# Fitting a nanobody to a fungal cytochrome b5 domain

How does a binder cover exposed hydrophobic side chains while satisfying the charges beside them? That is the problem at this site, mostly strands and loops, on a fungal cytochrome b5 heme-binding domain-containing protein. All structures and outcomes here are computed, not measured.

Target sequence: MVPPTTTKPPPKPSAKRGKVMLAPGHGPLDWANLKKSGQDLRGVDTLLRVTPSMLKEHRTRDDAWSAFNGKVYNVTSYLPYHPGGEKELMRVAGRDGSKLFALTHAWVNLDYMLDACLIGFLVPEP

Starting nanobody: QVQLVESGGGSVQAGGSLRLSCAASGVTSSLNIMGWFRQAPGKQREFVAAIDLGSGSTYYADSVKGRFTITRDNAKNTMYLQMDSLKPEDTAVYYCNALSYLGDGGTPEYWGQGTQVTVSS

Structure prediction before any mutation:
């Protein structure tokens, strides 16, 4: 039997800020259901060879790509579902987000989470 | 440096099969993704298939899905493309491709010399 803890500090007013205020219908199950729905989350007809210059062209909230460990994803549809919020993910829109991701999301299986969003592979400029 | 050598190309009639091989040599421990591209005369090079060497995940162009299978043999640093139900539209030079991700943003890219696949009616 675990001993009871004595008391917890009062909840801080900001404890519910950012992270818990995802719009209704944007939890992890909702993302999984969207991926299975057949809706086009990629916006491309084939897997692309994506240069850093091409990646930079897709850095707005309505058209966001990012690269993680050499794979390029269209993250636009994922933004509302990201547990850290849209602003955190937008920090790497249009760029290689691998270093930031490794520091903050080491436990996330990207191949599973973003599998339906894969659009190509990061390659060197010609 | 990484060197890629393709083999297994040739001529086959429509409906037939070929198996392409790509042997990688050199400093291969940093390779992240290997794959196949193809280029028909007068067309742009297009993606065919890829395999993530860490996870084993495979990726295919829609035009080949269900007909082509990419695999690897880690013991031999060799990647294979099994091509079944071949069509004249599959006629092209097939190139092995490999990418490294160095963790500092560098993504060195390597290409083989290409192998011709010809599918006749």
């Amino acid at each position: 039997m675990v001993p009871p803890t004595t008391t917890k500090p009062p909840p801080k007013p900001s404890a519910k800020r950012g992270k818990v205020m995802l719009a209704p219908g944007h939890g992890p199950l909702d993302w999984a259901n969207l991926k299975k729905s057949g809706q086009d989350l990629r916006g491309v007809d084939t897997l692309l060879r994506v240069t850093p210059s091409m990646l930079k062209e897709h850095r707005t909230r309505d058209d966001a790509w990012s690269a993680f460990n050499g794979k390029v994803y269209n993250v636009t549809s994922y933004l509302p579902y990201h547990p850290g919020g849209e602003k955190e993910l937008m920090r790497v829109a249009g760029r290689d987000g691998s270093k930031l991701f490794a520091l903050t999301h080491a436990w996330v299986n990207l191949d599973y989470m973003l599998d339906a969003c894969l659009i190509g592979f990061l390659v060197p400029e010609p | 440096q990484v060197q890629l050598v393709e083999s297994g190309g040739g001529s086959v009639q429509a409906g037939g099969s070929l198996r392409l091989s790509c042997a990688a040599s050199g400093v291969t421990s940093s390779l992240n993704i290997m794959g196949w591209f193809r280029q028909a005369p007068g067309k742009q090079r297009e993606f065919v298939a890829a395999i993530d060497l860490g996870s084993g995940s495979t990726y295919y162009a829609d035009s080949v899905k269900g007909r082509f299978t990419i695999t690897r043999d880690n013991a031999k640093n060799t990647m294979y493309l099994q091509m079944d139900s071949l069509k004249p539209e599959d006629t092209a030079v097939y190139y092995c491709n490999a990418l490294s991700y160095l963790g500092d943003g560098g993504t060195p890219e390597y290409w083989g010399q290409g192998t011709q696949v010809t599918v006749s009616s």

Numbering is sequential along each chain, not an antibody scheme. The target offers hydrophobic Leu47, Leu118 and Phe121 through Pro124, alongside charged Arg49, Lys71 and Asp111. Every mutation is made in the parent, the best nanobody so far.

## Trial 1

In CDR3, Tyr101 rests on target Asn69 and hydrogen-bonds to target Ser98, while Gly105 grazes target Asp96. What does Tyr101→Trp + Gly105→Leu do?

Prediction: A loss, with no reliable bound structure. Losing the hydroxyl or crowding the loop could be responsible.

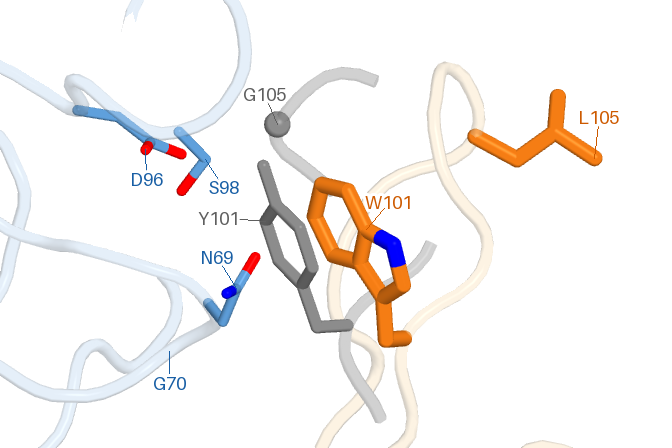
Tyr101→Trp + Gly105→Leu overlaid near target Asn69, Gly70, Asp96 and Ser98, with old side chains gray, new ones orange and the target blue. Here and below, any dashes link polar atoms that lie close in one sampled model; a bond that most other predictions lack is treated as absent in the text.

## Trial 2

Ser57 in CDR2 just reaches target Asp111. How does Ser57→Arg fare beside this acid?

Prediction: It is expected to reduce affinity. No dependable pose emerges; arginine may be too bulky here despite its complementary charge.

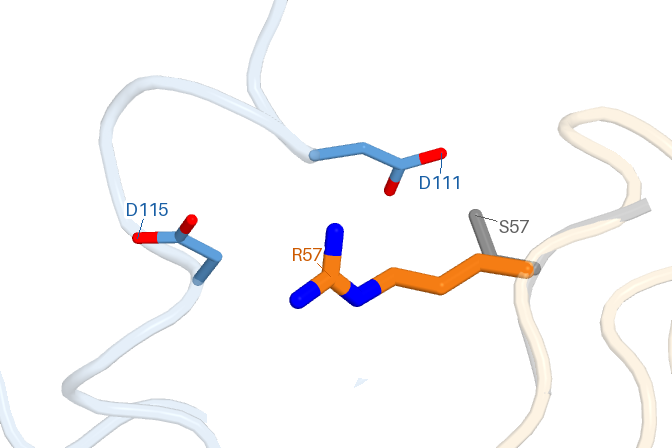
Ser57→Arg overlaid near target Asp111 and Asp115.

## Trial 3

In CDR3, Gly105 skims target Asp96, while Glu109 forms a salt bridge with target Arg49 and lies against target Val123 and Pro124. What follows from Gly105→Lys + Glu109→Tyr?

Prediction: The pair is predicted to impair binding, leaving the nanobody's placement uncertain. Removing Arg49's charge partner is a plausible cause, though lysine may contribute.

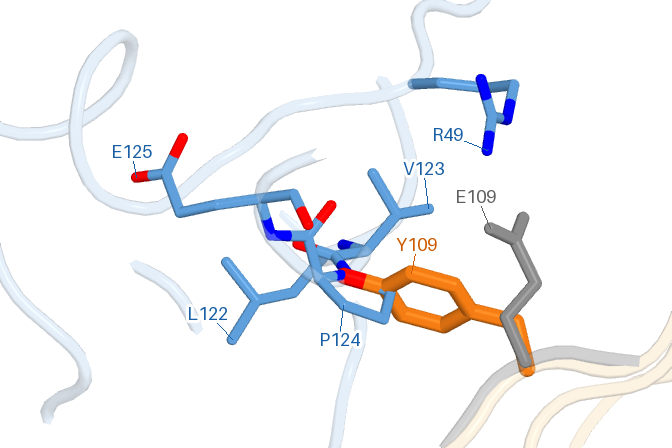
Glu109→Tyr overlaid near target Arg49, Val123 and Pro124.

## Trial 4

Tyr59 in CDR2 covers target Leu47, Leu118 and Phe121. How does this hydrophobic patch receive Tyr59→Leu?

Prediction: A loss, without a trustworthy pose. Leucine is hydrophobic too, but probably cannot span the patch as the ring does.

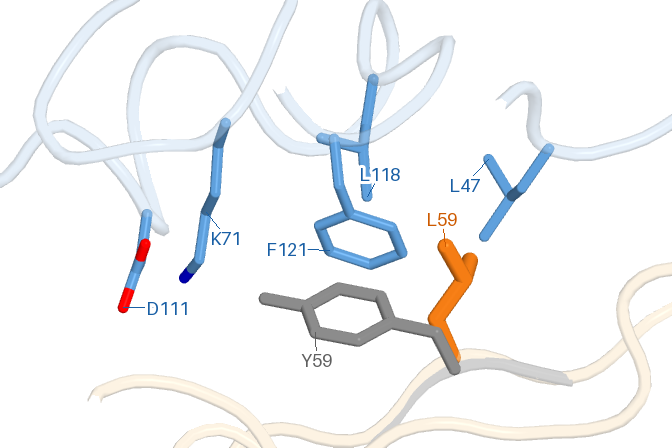
Tyr59→Leu overlaid near target Leu47, Leu118 and Phe121.

## Trial 5

Ile33 in CDR1 leans on target Phe121. Asp52 in CDR2 pairs with target Lys71 but sits near the like charge of target Asp111. What about Ile33→Thr + Asp52→Lys?

Prediction: Affinity is expected to fall, and the complex is poorly defined. Lysine may be repelled by target Lys71, and threonine offers the target's ring less hydrophobic surface.

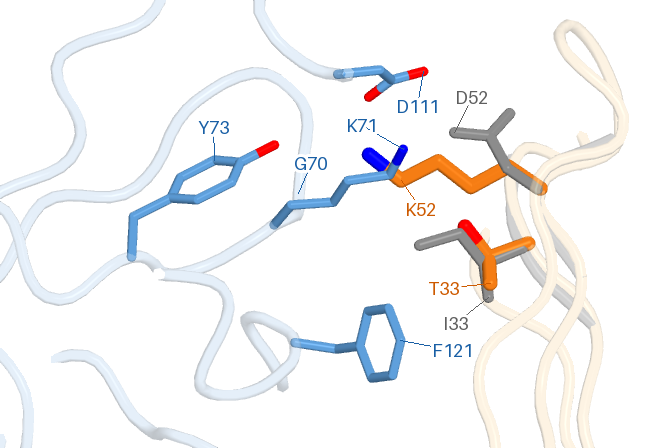
Ile33→Thr + Asp52→Lys overlaid near target Lys71, Asp111 and Phe121.

## Trial 6

Ile33 and Asp52 still meet target Phe121 and Lys71, respectively. What happens with Ile33→Phe + Asp52→Ser?

Prediction: A loss, with no settled pose. Serine cannot keep the salt bridge and phenylalanine may crowd its neighbours; either could explain it.

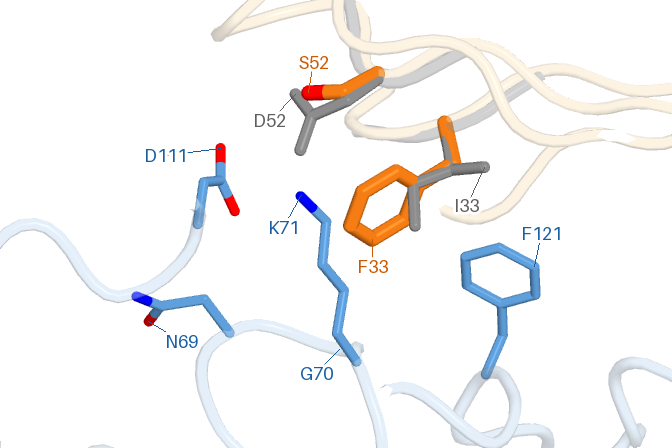
Ile33→Phe + Asp52→Ser overlaid near target Lys71, Asp111 and Phe121.

## Trial 7

Ser57 brushes target Asp111, and Pro108 in CDR3 has no consistent target contact. What comes of Ser57→Asn + Pro108→Gly?

Prediction: A large gain, making this the parent. Asn57 hydrogen-bonds to target Asp111, and binder Thr107 shifts from target Leu122 to Val123 and Pro124. The amide reaches farther than serine, and glycine may let CDR3 resettle, but neither mutation can be credited alone.

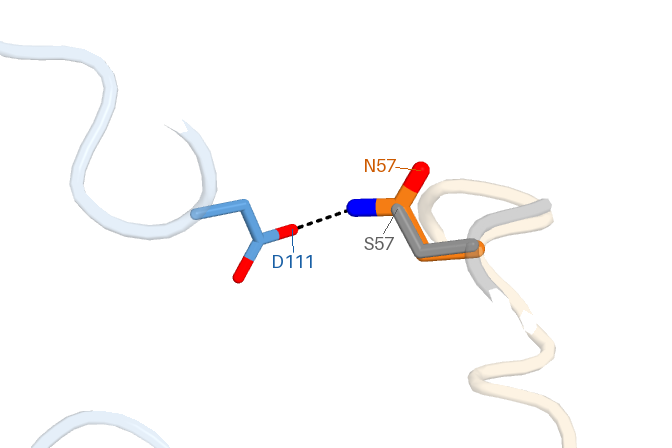
Ser57→Asn beside target Asp111.

## Trial 8

Asn57 now bonds to target Asp111, while Glu109 engages target Arg49, Val123 and Pro124. Where does Asn57→Gly + Glu109→Phe lead?

Prediction: The pair is expected to reduce affinity sharply, and no credible pose remains. Giving up a hydrogen bond and a salt bridge together probably outweighs any packing the ring offers.

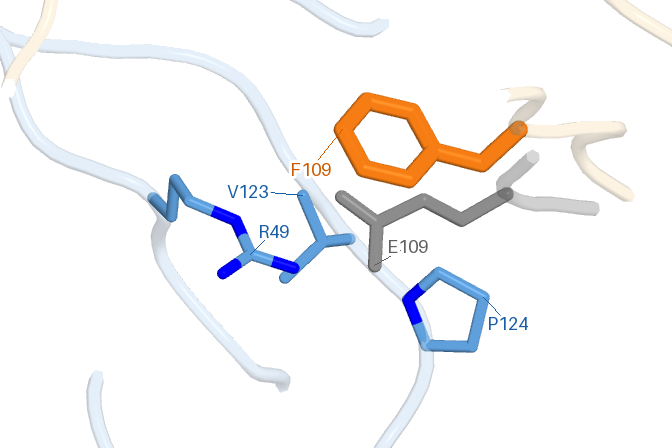
Glu109→Phe beside target Arg49, Val123 and Pro124.

## Trial 9

Asn57→Glu replaces the amide bonded to target Asp111 with an acid. How does binding respond?

Prediction: Essentially no change, and the parent stays. Glu57 makes no lasting target contact, while binder Tyr59 gains a hydrogen bond to target Lys71. Either that compensates, or the Asn57 bond contributes little.

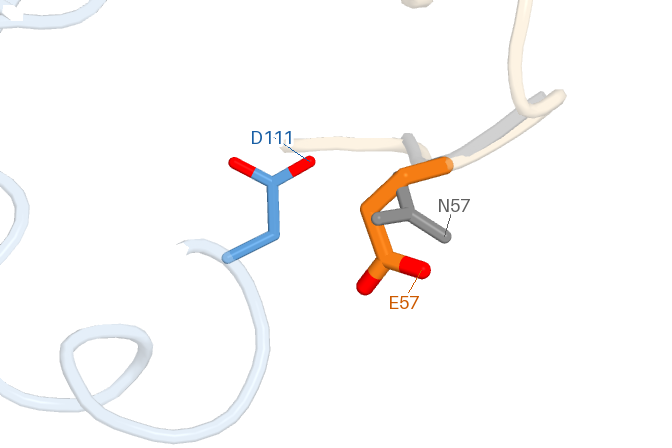
Asn57→Glu beside target Asp111.

## Trial 10

Gly103 in CDR3 has no regular partner on the target. What does the more rigid Gly103→Pro do?

Prediction: It is predicted to improve binding and is carried forward. Pro103 only grazes target Lys99, so contacts hardly explain the gain. Proline may hold the loop nearer its bound shape.

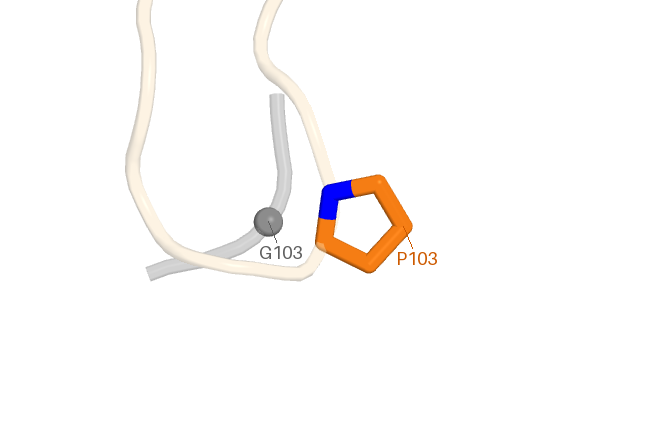
Gly103→Pro, with no target residue close enough to draw.

## Trial 11

Ile33 sits against target Phe121, and Glu109 against target Arg49, Val123 and Pro124. How does Ile33→Leu + Glu109→Thr compare?

Prediction: A large loss, with no reliable placement. Short, neutral threonine cannot replace the salt bridge, a likely cost, although leucine's different branching may also matter.

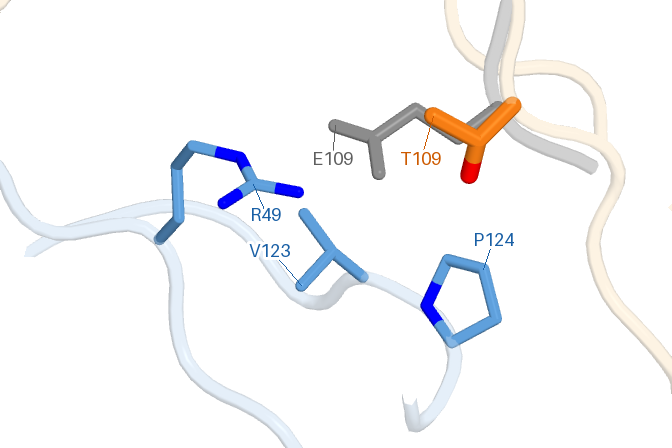
Glu109→Thr overlaid near target Arg49, Val123 and Pro124.

## Trial 12

In CDR3, Leu99 contacts target Val123, and Asp104 lightly touches target Lys99. What is the effect of Leu99→Tyr + Asp104→Ala?

Prediction: Binding is expected to weaken. Tyr99 still meets target Val123, and Ala104 has no stable contact. These contacts leave the loss unexplained, though the ring may fit less comfortably than leucine.

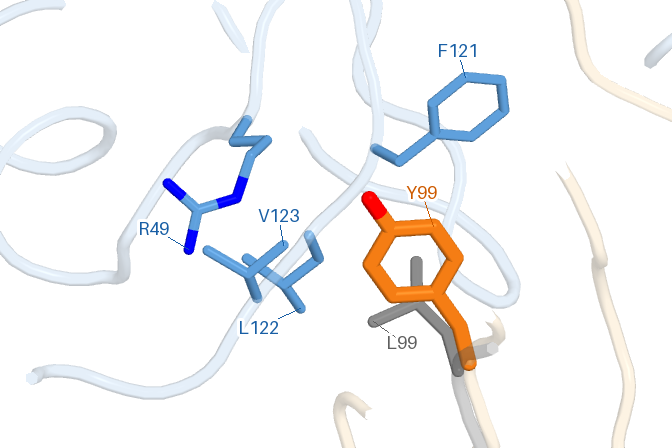
Leu99→Tyr beside target Arg49, Phe121, Leu122 and Val123.

## Trial 13

Ile33 and Tyr59 share target Phe121, with the tyrosine also covering target Leu47 and Leu118. What if one grows and the other shrinks, in Ile33→Phe + Tyr59→Ala?

Prediction: This is predicted to impair binding severely, and the pose is uncertain. Alanine removes the ring that trial 4 suggests is important, and phenylalanine at 33 apparently cannot compensate.

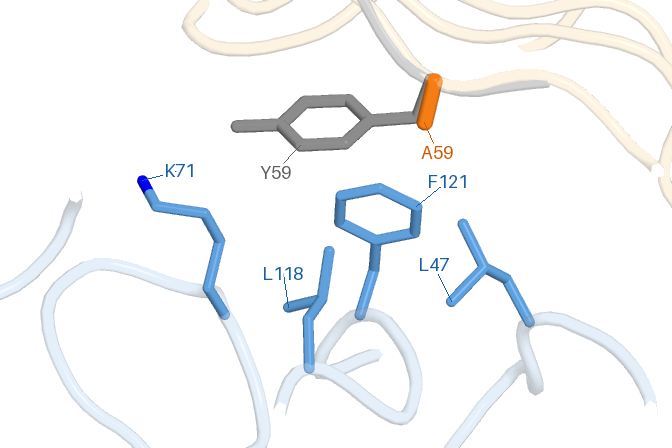
Tyr59→Ala overlaid near target Leu47, Lys71, Leu118 and Phe121.

## Trial 14

Asp104 skims target Lys99, while Thr107 in CDR3 lies on target Val123 and Pro124. What does Asp104→Tyr + Thr107→Ile bring?

Prediction: The pair is expected to enhance affinity, and both join the parent. Ile107 spans target Leu122, Val123 and Pro124, while Tyr104 has no persistent contact. Binder Ile33 gains target Gly70; binder Tyr59, Glu109 and Trp111 lose their packing against target Leu47, Val123 and Arg49, respectively. Isoleucine plausibly suits this nonpolar stretch better than threonine, but its effect is not isolated.

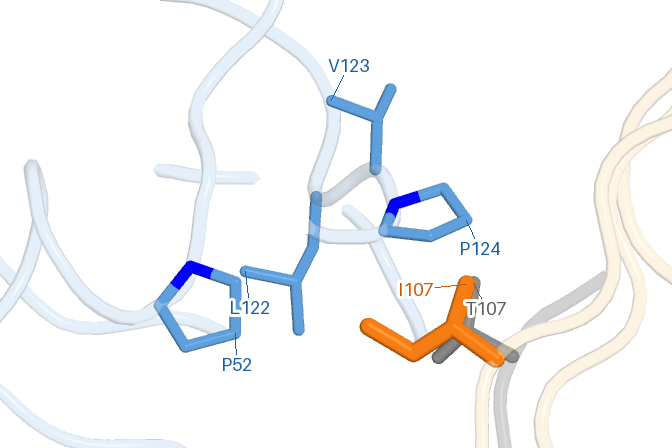
Thr107→Ile beside target Pro52, Leu122, Val123 and Pro124.

## Trial 15

Leu99 touches target Val123. Tyr101 now nestles against target Gly70 and Leu122, hydrogen-bonding to their backbones. How does Leu99→Gln + Tyr101→Lys fare?

Prediction: A large loss, with no convincing complex. Flexible polar chains probably substitute poorly for leucine's packing and tyrosine's ring and hydroxyl.

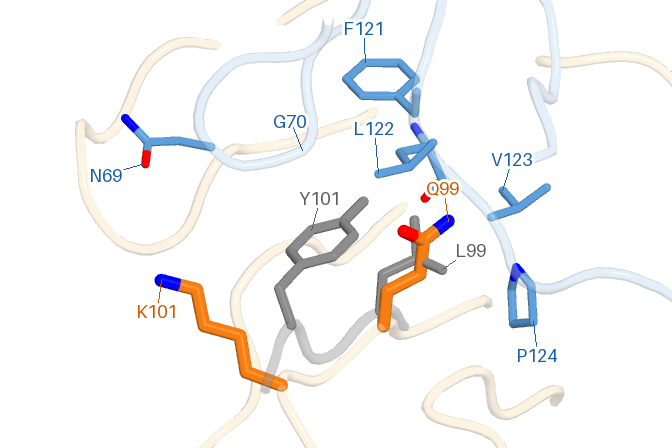
Leu99→Gln + Tyr101→Lys overlaid near target Gly70, Leu122 and Val123.

## Trial 16

Tyr101 bridges target Gly70 and Leu122, while Gly108 just reaches target Pro124. What results from Tyr101→Met + Gly108→Arg?

Prediction: Affinity is expected to drop steeply, and the binding mode is unresolved. Methionine lacks a hydroxyl for the target's backbone, and arginine may disturb a loop shape that glycine permits.

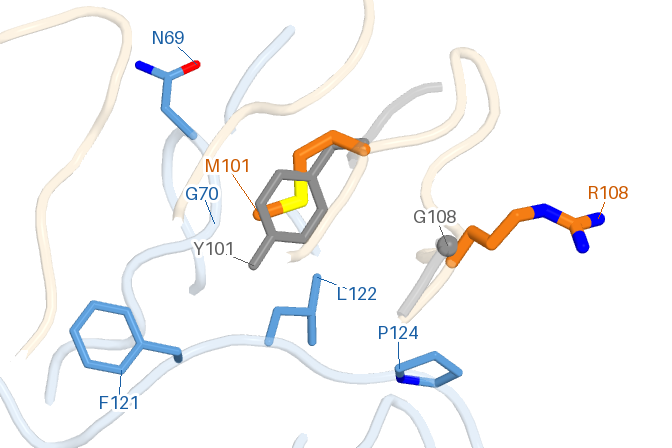
Tyr101→Met + Gly108→Arg overlaid near target Gly70, Leu122 and Pro124.

## Trial 17

Ile33 contacts target Gly70 and Phe121, and Tyr101 holds target Gly70 and Leu122. What does Ile33→Val + Tyr101→Val do?

Prediction: A large loss, without a dependable pose. Both side chains shorten, probably leaving gaps around target Gly70 and forfeiting the bonds to the backbone.

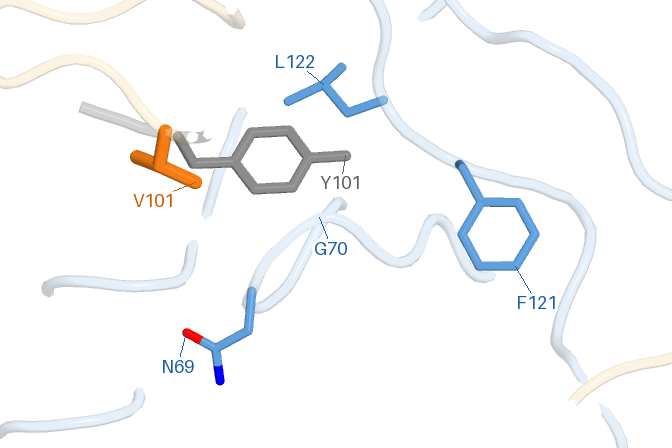
Tyr101→Val overlaid near target Asn69, Gly70, Phe121 and Leu122.

## What does this target want?

The best design comes from trial 14 and carries Ser57→Asn + Gly103→Pro + Asp104→Tyr + Thr107→Ile + Pro108→Gly. It shows a large predicted gain over the start, with a confidently modelled interface.

Final sequence: QVQLVESGGGSVQAGGSLRLSCAASGVTSSLNIMGWFRQAPGKQREFVAAIDLGSGNTYYADSVKGRFTITRDNAKNTMYLQMDSLKPEDTAVYYCNALSYLPYGGIGEYWGQGTQVTVSS

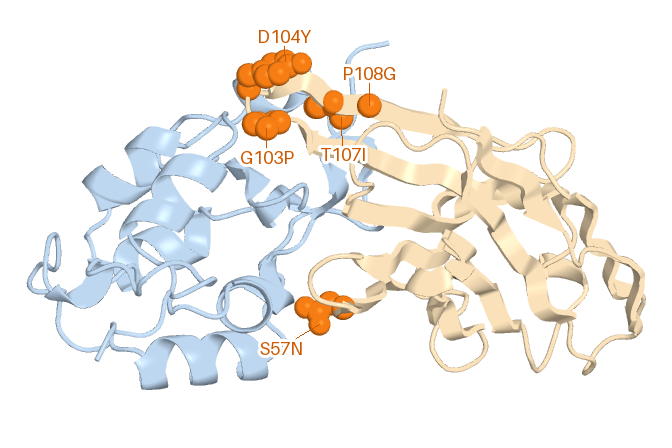
The final complex, with the target pale blue, the binder pale orange and mutated side chains as orange spheres.

The predictions favor hydrophobic cover for target Phe121, supplied by binder Ile33, Phe47, Ala50 and an aromatic Tyr59. Along target Leu122 to Pro124, they favor the binder's aliphatic Leu99 and Ile107, with its Tyr101 bonding to the backbone of target Gly70 and Leu122. Binder acids at 52 and 109 answer target Lys71 and Arg49. In CDR3, proline is favored at 103, while Tyr104 and Gly108 are supported only as members of pairs. Binder position 57 accepts asparagine or glutamate.

The predictions argue against arginine at 57 and against trading the ring at 59 for a smaller aliphatic chain. They also disfavor replacing binder Ile33, Leu99, Tyr101 or either salt-bridging acid, though that evidence comes entirely from paired mutations.